# Edits to a nanobody designed against a Proteus PEP-utilizing enzyme

Target, a PEP-utilizing enzyme from Proteus (possibly a single domain): MPNSINTNEHQLKGLAGSAGIIEGEVYLVHGPENFAEFPQNAILVARTTNPAWTALFYRASGIITESGGPLSHGAVTARELGLPAIMGVRNVLNILKNGQRVKVDGQKGVIEILS

Starting nanobody binder, numbered sequentially along the chain: QVQLVESGGGLVQAGGSLRLSCAVSGRTSSINAVGWFRQAPGKEREFVAGITERTGALYVADSAKGRFTISRDNAKNSVYLQMDSLKPEDTALYYCAASESPSPEWLLNPDGYDYWGQGTQVTVSS

A model of the two together, with the target as the first chain:
Amino acid sequence: MPNSINTNEHQLKGLAGSAGIIEGEVYLVHGPENFAEFPQNAILVARTTNPAWTALFYRASGIITESGGPLSHGAVTARELGLPAIMGVRNVLNILKNGQRVKVDGQKGVIEILS
Amino acid sequence: QVQLVESGGGLVQAGGSLRLSCAVSGRTSSINAVGWFRQAPGKEREFVAGITERTGALYVADSAKGRFTISRDNAKNSVYLQMDSLKPEDTALYYCAASESPSPEWLLNPDGYDYWGQGTQVTVSS
């Protein structure tokens, strides 16, 4: 198969939020009820983030959001903490599932689903 | 307090490969990132690749993307730079560096690194 950028179901695209490349397991966070269960070094996937969610960033290894862009609170905080981040990934909470492994390239804005 | 020792440099023909190693010792609990830099004669020291300590996130300079791979072996407290498809313009003294900086936005800037090795020479002949 060619190694070109692929638009199939194994790759998602968003807006670059914070540079860096990380592989990790997805954990969906819909709200504060998911905070206690958030695994150390998981990839945080959420609709949006705000200051109340900053504590999760210290446990996350990467950030993916459905809304926001490079100047959003989530992107700025991710850059300050050195976390790869991709913003604006439409419908990501319905596409990704807890436990899936992904590769996040925060500079390219590309998510590769690995399993 | 923190010592870095590079190895693996040498002379190689264009298109060849080298693997650089950086052994990290001393009080390493304060280290937030390890990076590789290089300096060719008459040029400023430039970032090549880096890895963050907590998450293992990877950063690679555009000039090295697709050719160089950085990795970490926690059991050996070592960071590696695998250099493939080498070009004469990759000829430089390569340094390993470690940063205690709380903000990783400094990862590409030599000024953000607190400890430096002595360097290992990589020479790529045409």

All structures and binding changes reported here were predicted by computation, not observed in experiments.

## E100->R, P102->R and P104->F

Together, E100->R, P102->R and P104->F in the binder's CDR3 were predicted to be highly favorable for binding relative to the starting design. Binder P102 had only grazed target E80, whereas R102 lay against target L81 and formed a backbone-to-backbone hydrogen bond with target G82. Binder F104 kept the proline's contact with target G82, reached target A19 and paired its backbone with that of target R79. Binder position 100 made no lasting contact before or after. Elsewhere, binder S103 settled against target E80, while binder Y59 lost its hydrogen bond to the target A19 backbone and its packing against A19 and G20.

Proline has no backbone NH to donate, so replacing it plausibly let the loop pair with the target's main chain, although no edit could be credited individually. This mutant became the running best.

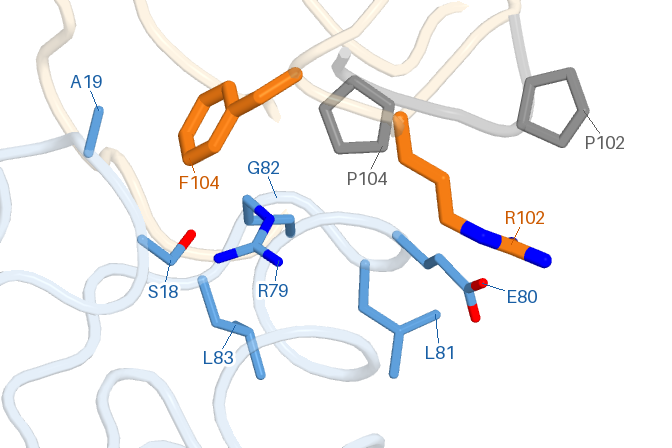
Binder edits P104->F and P102->R, with old side chains in gray, new ones in orange and target residues, including A19, R79, L81 and G82, in blue. Dashes in these pictures mark polar contacts in a single prediction; a bond that most other predictions lack is treated as absent in the text.

## R54->S, R102->Y and S103->N

When R54->S, R102->Y and S103->N were introduced, the prediction was much looser binding. In the running best, binder R54 in CDR2 hydrogen-bonded to target N41 and the backbone of target F57, Y58 and A60, while binder R102 and S103 lay along target E80, L81 and G82. The mutant could not be placed reliably on the target, leaving its contacts unknown. Serine is probably too short to reproduce the arginine's hydrogen bonds, but the CDR3 edits may also have contributed. None of the edits was kept.

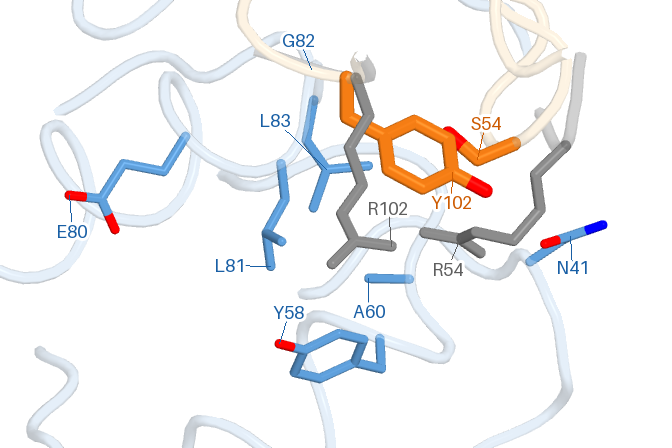
Binder edits R102->Y and R54->S, overlaid on the earlier design's pose, near target N41, Y58, A60 and L81.

## A57->T, R102->K and F104->Q

The mutant carrying A57->T, R102->K and F104->Q was built from the running best and was predicted to be a far weaker binder. Binder A57 had rested against target P84, binder R102 against target L81, and binder F104 against target A19 and G82. No dependable arrangement emerged for the new complex. A branched threonine might have crowded target P84, or lysine and glutamine might have packed less well than the residues they replaced. These possibilities could not be separated, and the running best was unchanged.

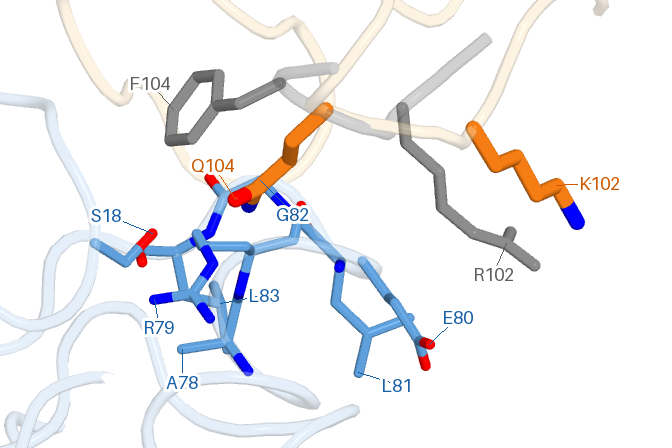
Binder edits F104->Q and R102->K, overlaid on the earlier design's pose, near target R79, E80, L81 and G82.

## T55->V, S103->T and F104->V

With T55->V, S103->T and F104->V made, recognition of the target was predicted to deteriorate. Binder V55 retained the contact with target S61 and added target L83. Binder T103 stayed against target E80 and gained a hydrogen bond to its backbone. Binder V104 kept the backbone bond to target R79 and packed against R79 and G82 instead of A19 and G82, while binder Y59 recovered its contacts with target A19 and G20.

The contacts did not explain the decline, since the interface looked richer than before. The mutant was set aside.

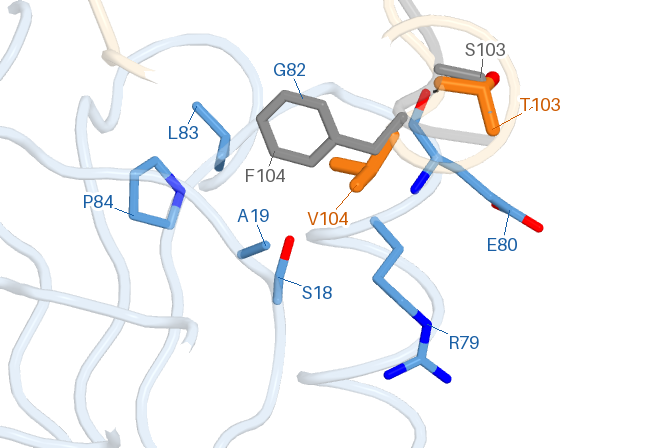
Binder edits F104->V and S103->T near target A19, R79, E80 and G82.

## T52->K, R54->Y and L58->V

The CDR2 edits T52->K, R54->Y and L58->V were computed to be strongly unfavorable for binding. Beforehand, binder T52 had just brushed target G82, binder R54 had bonded to target N41 and nearby backbone, and binder L58 had paired its main chain with target I21. The mutant's position on the target was uncertain. Tyrosine cannot donate hydrogen bonds in several directions as arginine does, and a long, charged lysine may have fitted poorly near target G82, but neither effect was isolated. The edits were dropped.

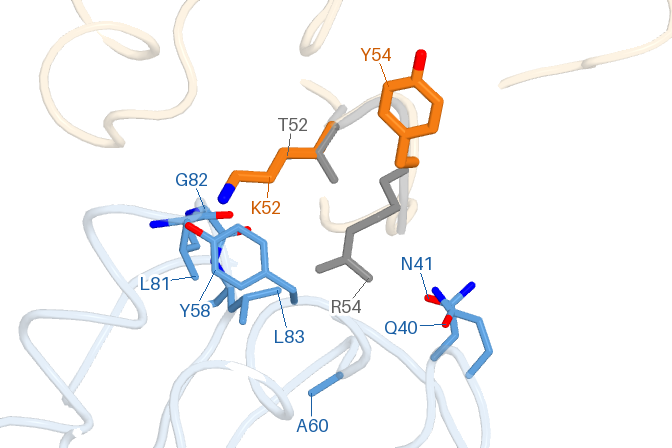
Binder edits R54->Y and T52->K, overlaid on the earlier design's pose, near target N41, Y58, A60 and G82.

## S103->N

Introducing S103->N alone gave looser predicted binding than the running best. Both serine and asparagine lay against target E80, so the contacts offered no clear cause. The larger amide may have been harder to accommodate between binder residues 102 and 104, whose backbones were both bonded to the target. Serine was retained.

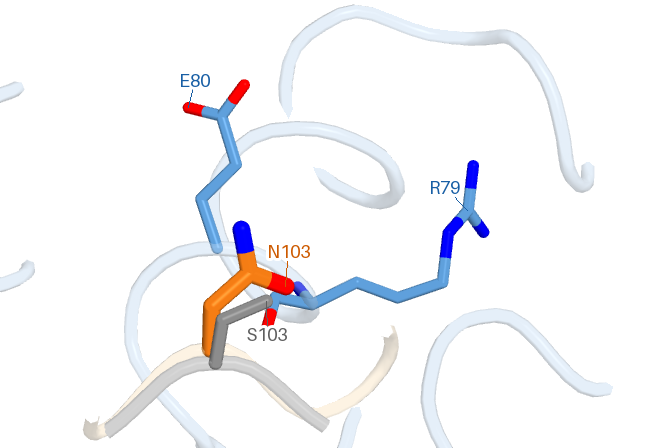
Binder edit S103->N beside target R79 and E80.

## L58->T

The L58->T mutant, derived from the running best, was modelled as the weaker binder. Its backbone hydrogen bond with target I21 survived, so no lost contact accounted for the result. One possibility was that a larger, nonpolar side chain supported this stretch of CDR2 better than a small, polar one. The edit was not carried forward.

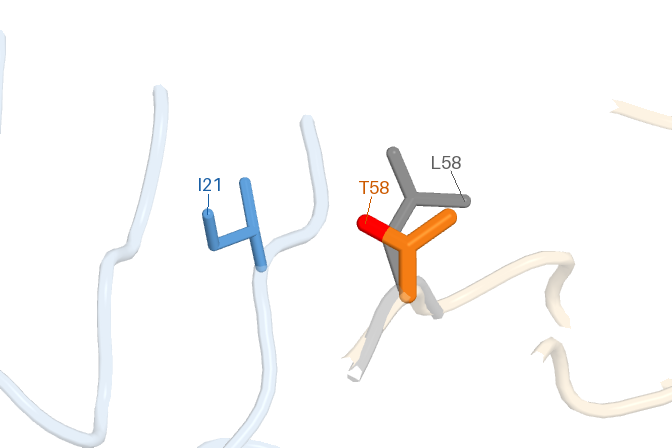
Binder edit L58->T beside target I21.

## F104->V

When F104->V was made on its own, recognition of the target was predicted to improve. Binder V104 preserved the backbone bond with target R79 and the contact with target G82, and exchanged the ring's contact with target A19 for packing against R79. Binder Y59 regained its hydrogen bond to the target A19 backbone and its packing against A19 and G20.

Valine seemed to combine the advantages of its predecessors: it offered a backbone NH, like phenylalanine, and left room for binder Y59, like proline. The result also suggested that the earlier decline with T55->V, S103->T and F104->V arose from one or both of the first two edits. This mutant became the running best.

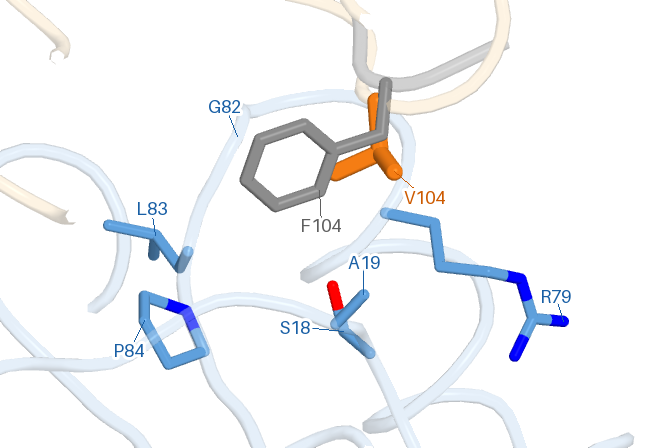
Binder edit F104->V near target S18, A19, R79 and G82.

## L58->I

L58->I was approximately neutral for predicted binding. The backbone bond to target I21 persisted, although binder S103 no longer rested against target E80. Set beside the threonine result, this suggested that binder position 58 tolerated branching close to the backbone, provided the side chain stayed bulky and hydrophobic. The running best kept its leucine.

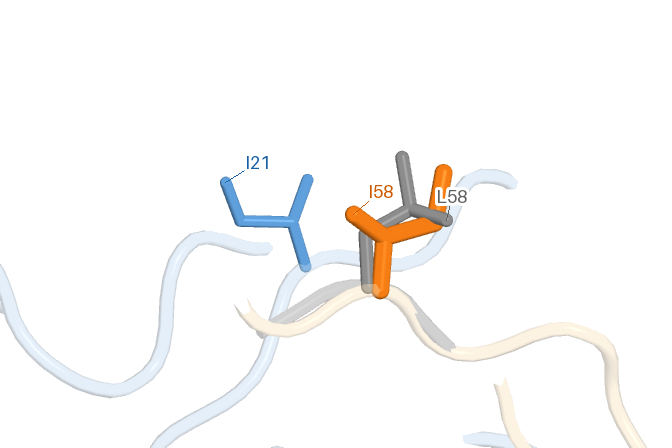
Binder edit L58->I beside target I21.

## T55->P

Once T55->P was introduced, much looser binding was predicted. Binder T55 had sat against target S61, but the proline mutant yielded no trustworthy complex. Proline restricts backbone angles and removes an NH, so it may have distorted the CDR2 turn that presented the neighboring binder R54 to the target. Threonine stayed in place.

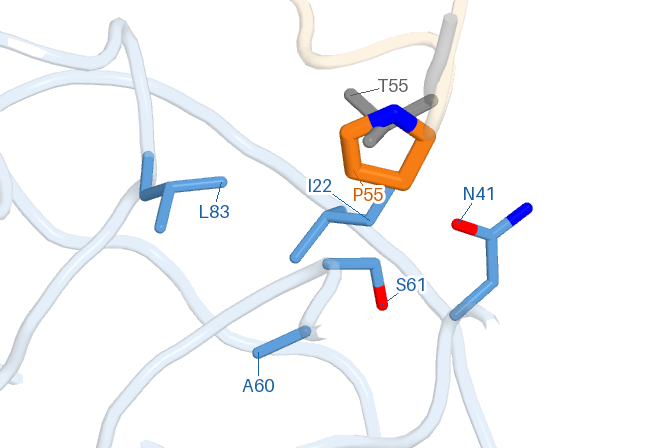
Binder edit T55->P, overlaid on the earlier design's pose, near target N41, A60, S61 and L83.

## A57->V

Built from the running best, the A57->V mutant was predicted to be by far the weaker binder. The methyl group of binder A57 had fitted against target P84, whereas with valine no binding geometry could be assigned with confidence. The likely reason was a space too tight for a larger side chain. Because threonine is similar in shape, the same crowding could have affected the earlier mutant containing A57->T. Alanine was kept.

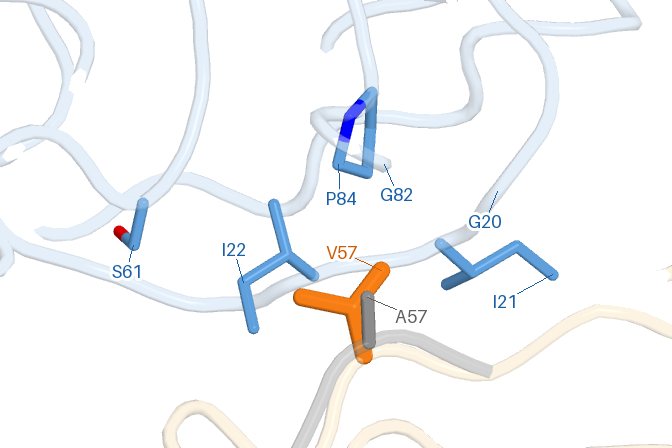
Binder edit A57->V, overlaid on the earlier design's pose, near target G20, I21, I22 and P84.

## S99->T

With S99->T made, predicted recognition of the target improved. Neither residue at this CDR3 position touched the target consistently, so direct contacts did not explain the gain. Threonine's extra methyl group may have steadied the base of the loop that carried binder R102, S103 and V104. The edit was carried into the running best.

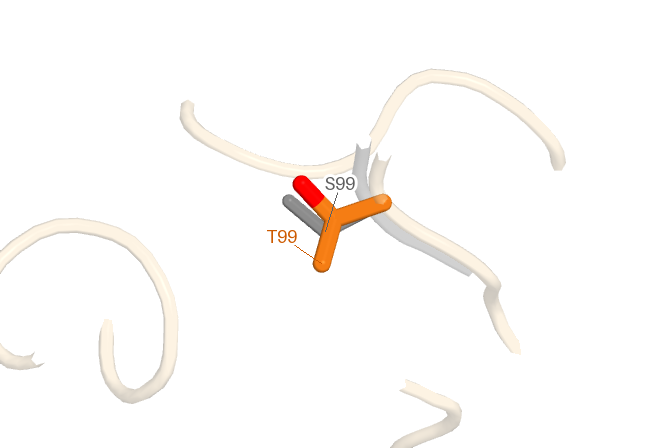
Binder edit S99->T, with no target residue close enough to be drawn.

## S30->N

S30->N was computed to be essentially neutral for binding. This CDR1 position had no sustained contact with the target as either serine or asparagine, consistent with a polar exchange outside the interface having little effect. The edit was not adopted.

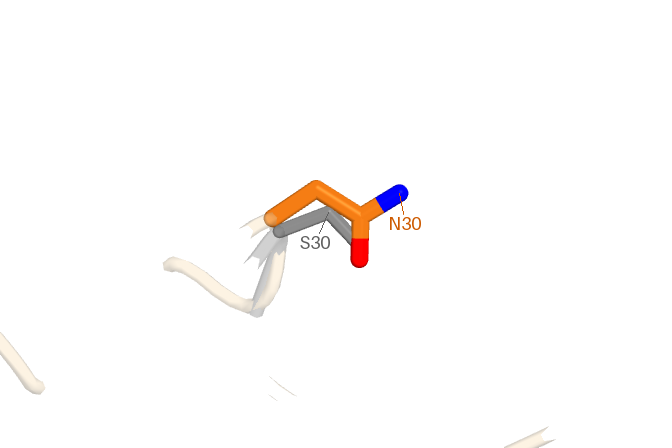
Binder edit S30->N, with no target residue near enough to appear.

## A57->L

Introducing A57->L led to far looser predicted binding. Where binder A57 had nestled against target P84, leucine left the complex without a reliable orientation. Valine and leucine are both more hydrophobic than alanine and branch at different points, so their shared outcome pointed to size as the limit. The running best remained as it was.

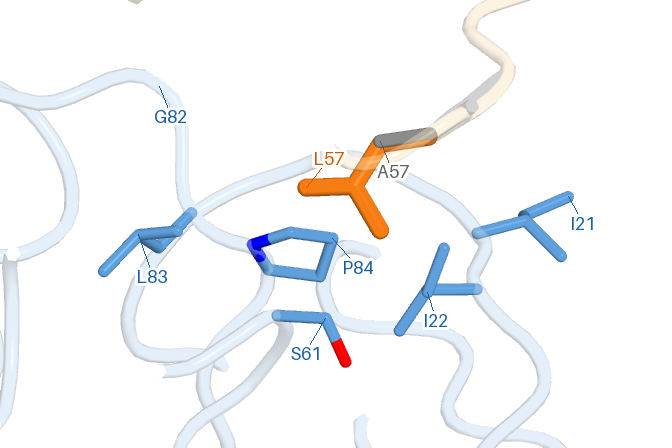
Binder edit A57->L, overlaid on the earlier design's pose, near target I21, I22, S61 and P84.

## R54->Q, T55->S and L107->H

The mutant combining R54->Q, T55->S and L107->H was made from the running best and was modelled as a much weaker binder. Binder R54 had hydrogen-bonded to target N41 and the backbone of target Y58, R59 and A60. Binder T55 had contacted target S61, and binder L107 had only skimmed target G82. The new contacts could not be established.

Glutamine is shorter than arginine and uncharged, and may have been unable to sustain the same bonds. Every mutant lacking binder R54 fared much worse, but each carried other edits, so its importance remained an inference. These edits were not retained.

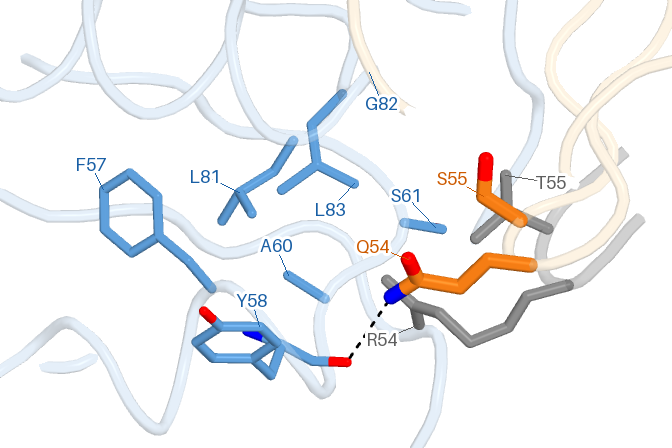
Binder edits R54->Q and T55->S near target F57, Y58, A60 and S61.

## The design with S99->T, E100->R, P102->R and P104->V

The best design overall carried S99->T, E100->R, P102->R and P104->V, all in CDR3. It was predicted to bind far better than the starting design, and its interface was modelled with confidence.

Final sequence: QVQLVESGGGLVQAGGSLRLSCAVSGRTSSINAVGWFRQAPGKEREFVAGITERTGALYVADSAKGRFTISRDNAKNSVYLQMDSLKPEDTALYYCAATRSRSVEWLLNPDGYDYWGQGTQVTVSS

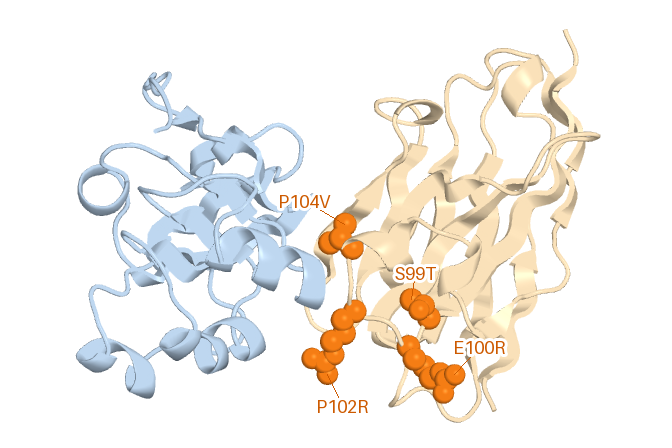
The whole final complex, with the target in pale blue, the binder in pale orange and the side chains that differ from the start as orange spheres.

## What the predictions favored against this target

The predictions favored a binder that hydrogen-bonded to the target's exposed backbone. In CDR3, binder R102, S103 and V104 paired main chain to main chain with target G82, E80 and R79, respectively, and binder R102 also lay against target L81. This segment did best without its prolines, with arginine at 102, a small serine at 103 and a compact valine at 104. The valine apparently left room for binder Y59 to pack against target A19 and G20 while bonding to the backbone of A19 and G82. Threonine was preferred at binder position 99 despite making no lasting contact, while the contribution of binder R100 was never isolated.

In CDR2, the favored binder had a long hydrogen-bond donor, R54, reaching target N41 and the backbone of target Y58, R59 and A60. It also had threonine at 55 against target S61, a small alanine at 57 against target P84, and leucine or isoleucine at 58, where the backbone paired with target I21. Binder K65 in the framework hydrogen-bonded to target Q107 and, like binder Y59, was never varied.

The binder edits most clearly disfavored by the predictions were larger side chains at 57 and proline at 55, followed by threonine at 58 and asparagine at 103. Replacing binder R54 also appeared risky, although that evidence came only from combined edits.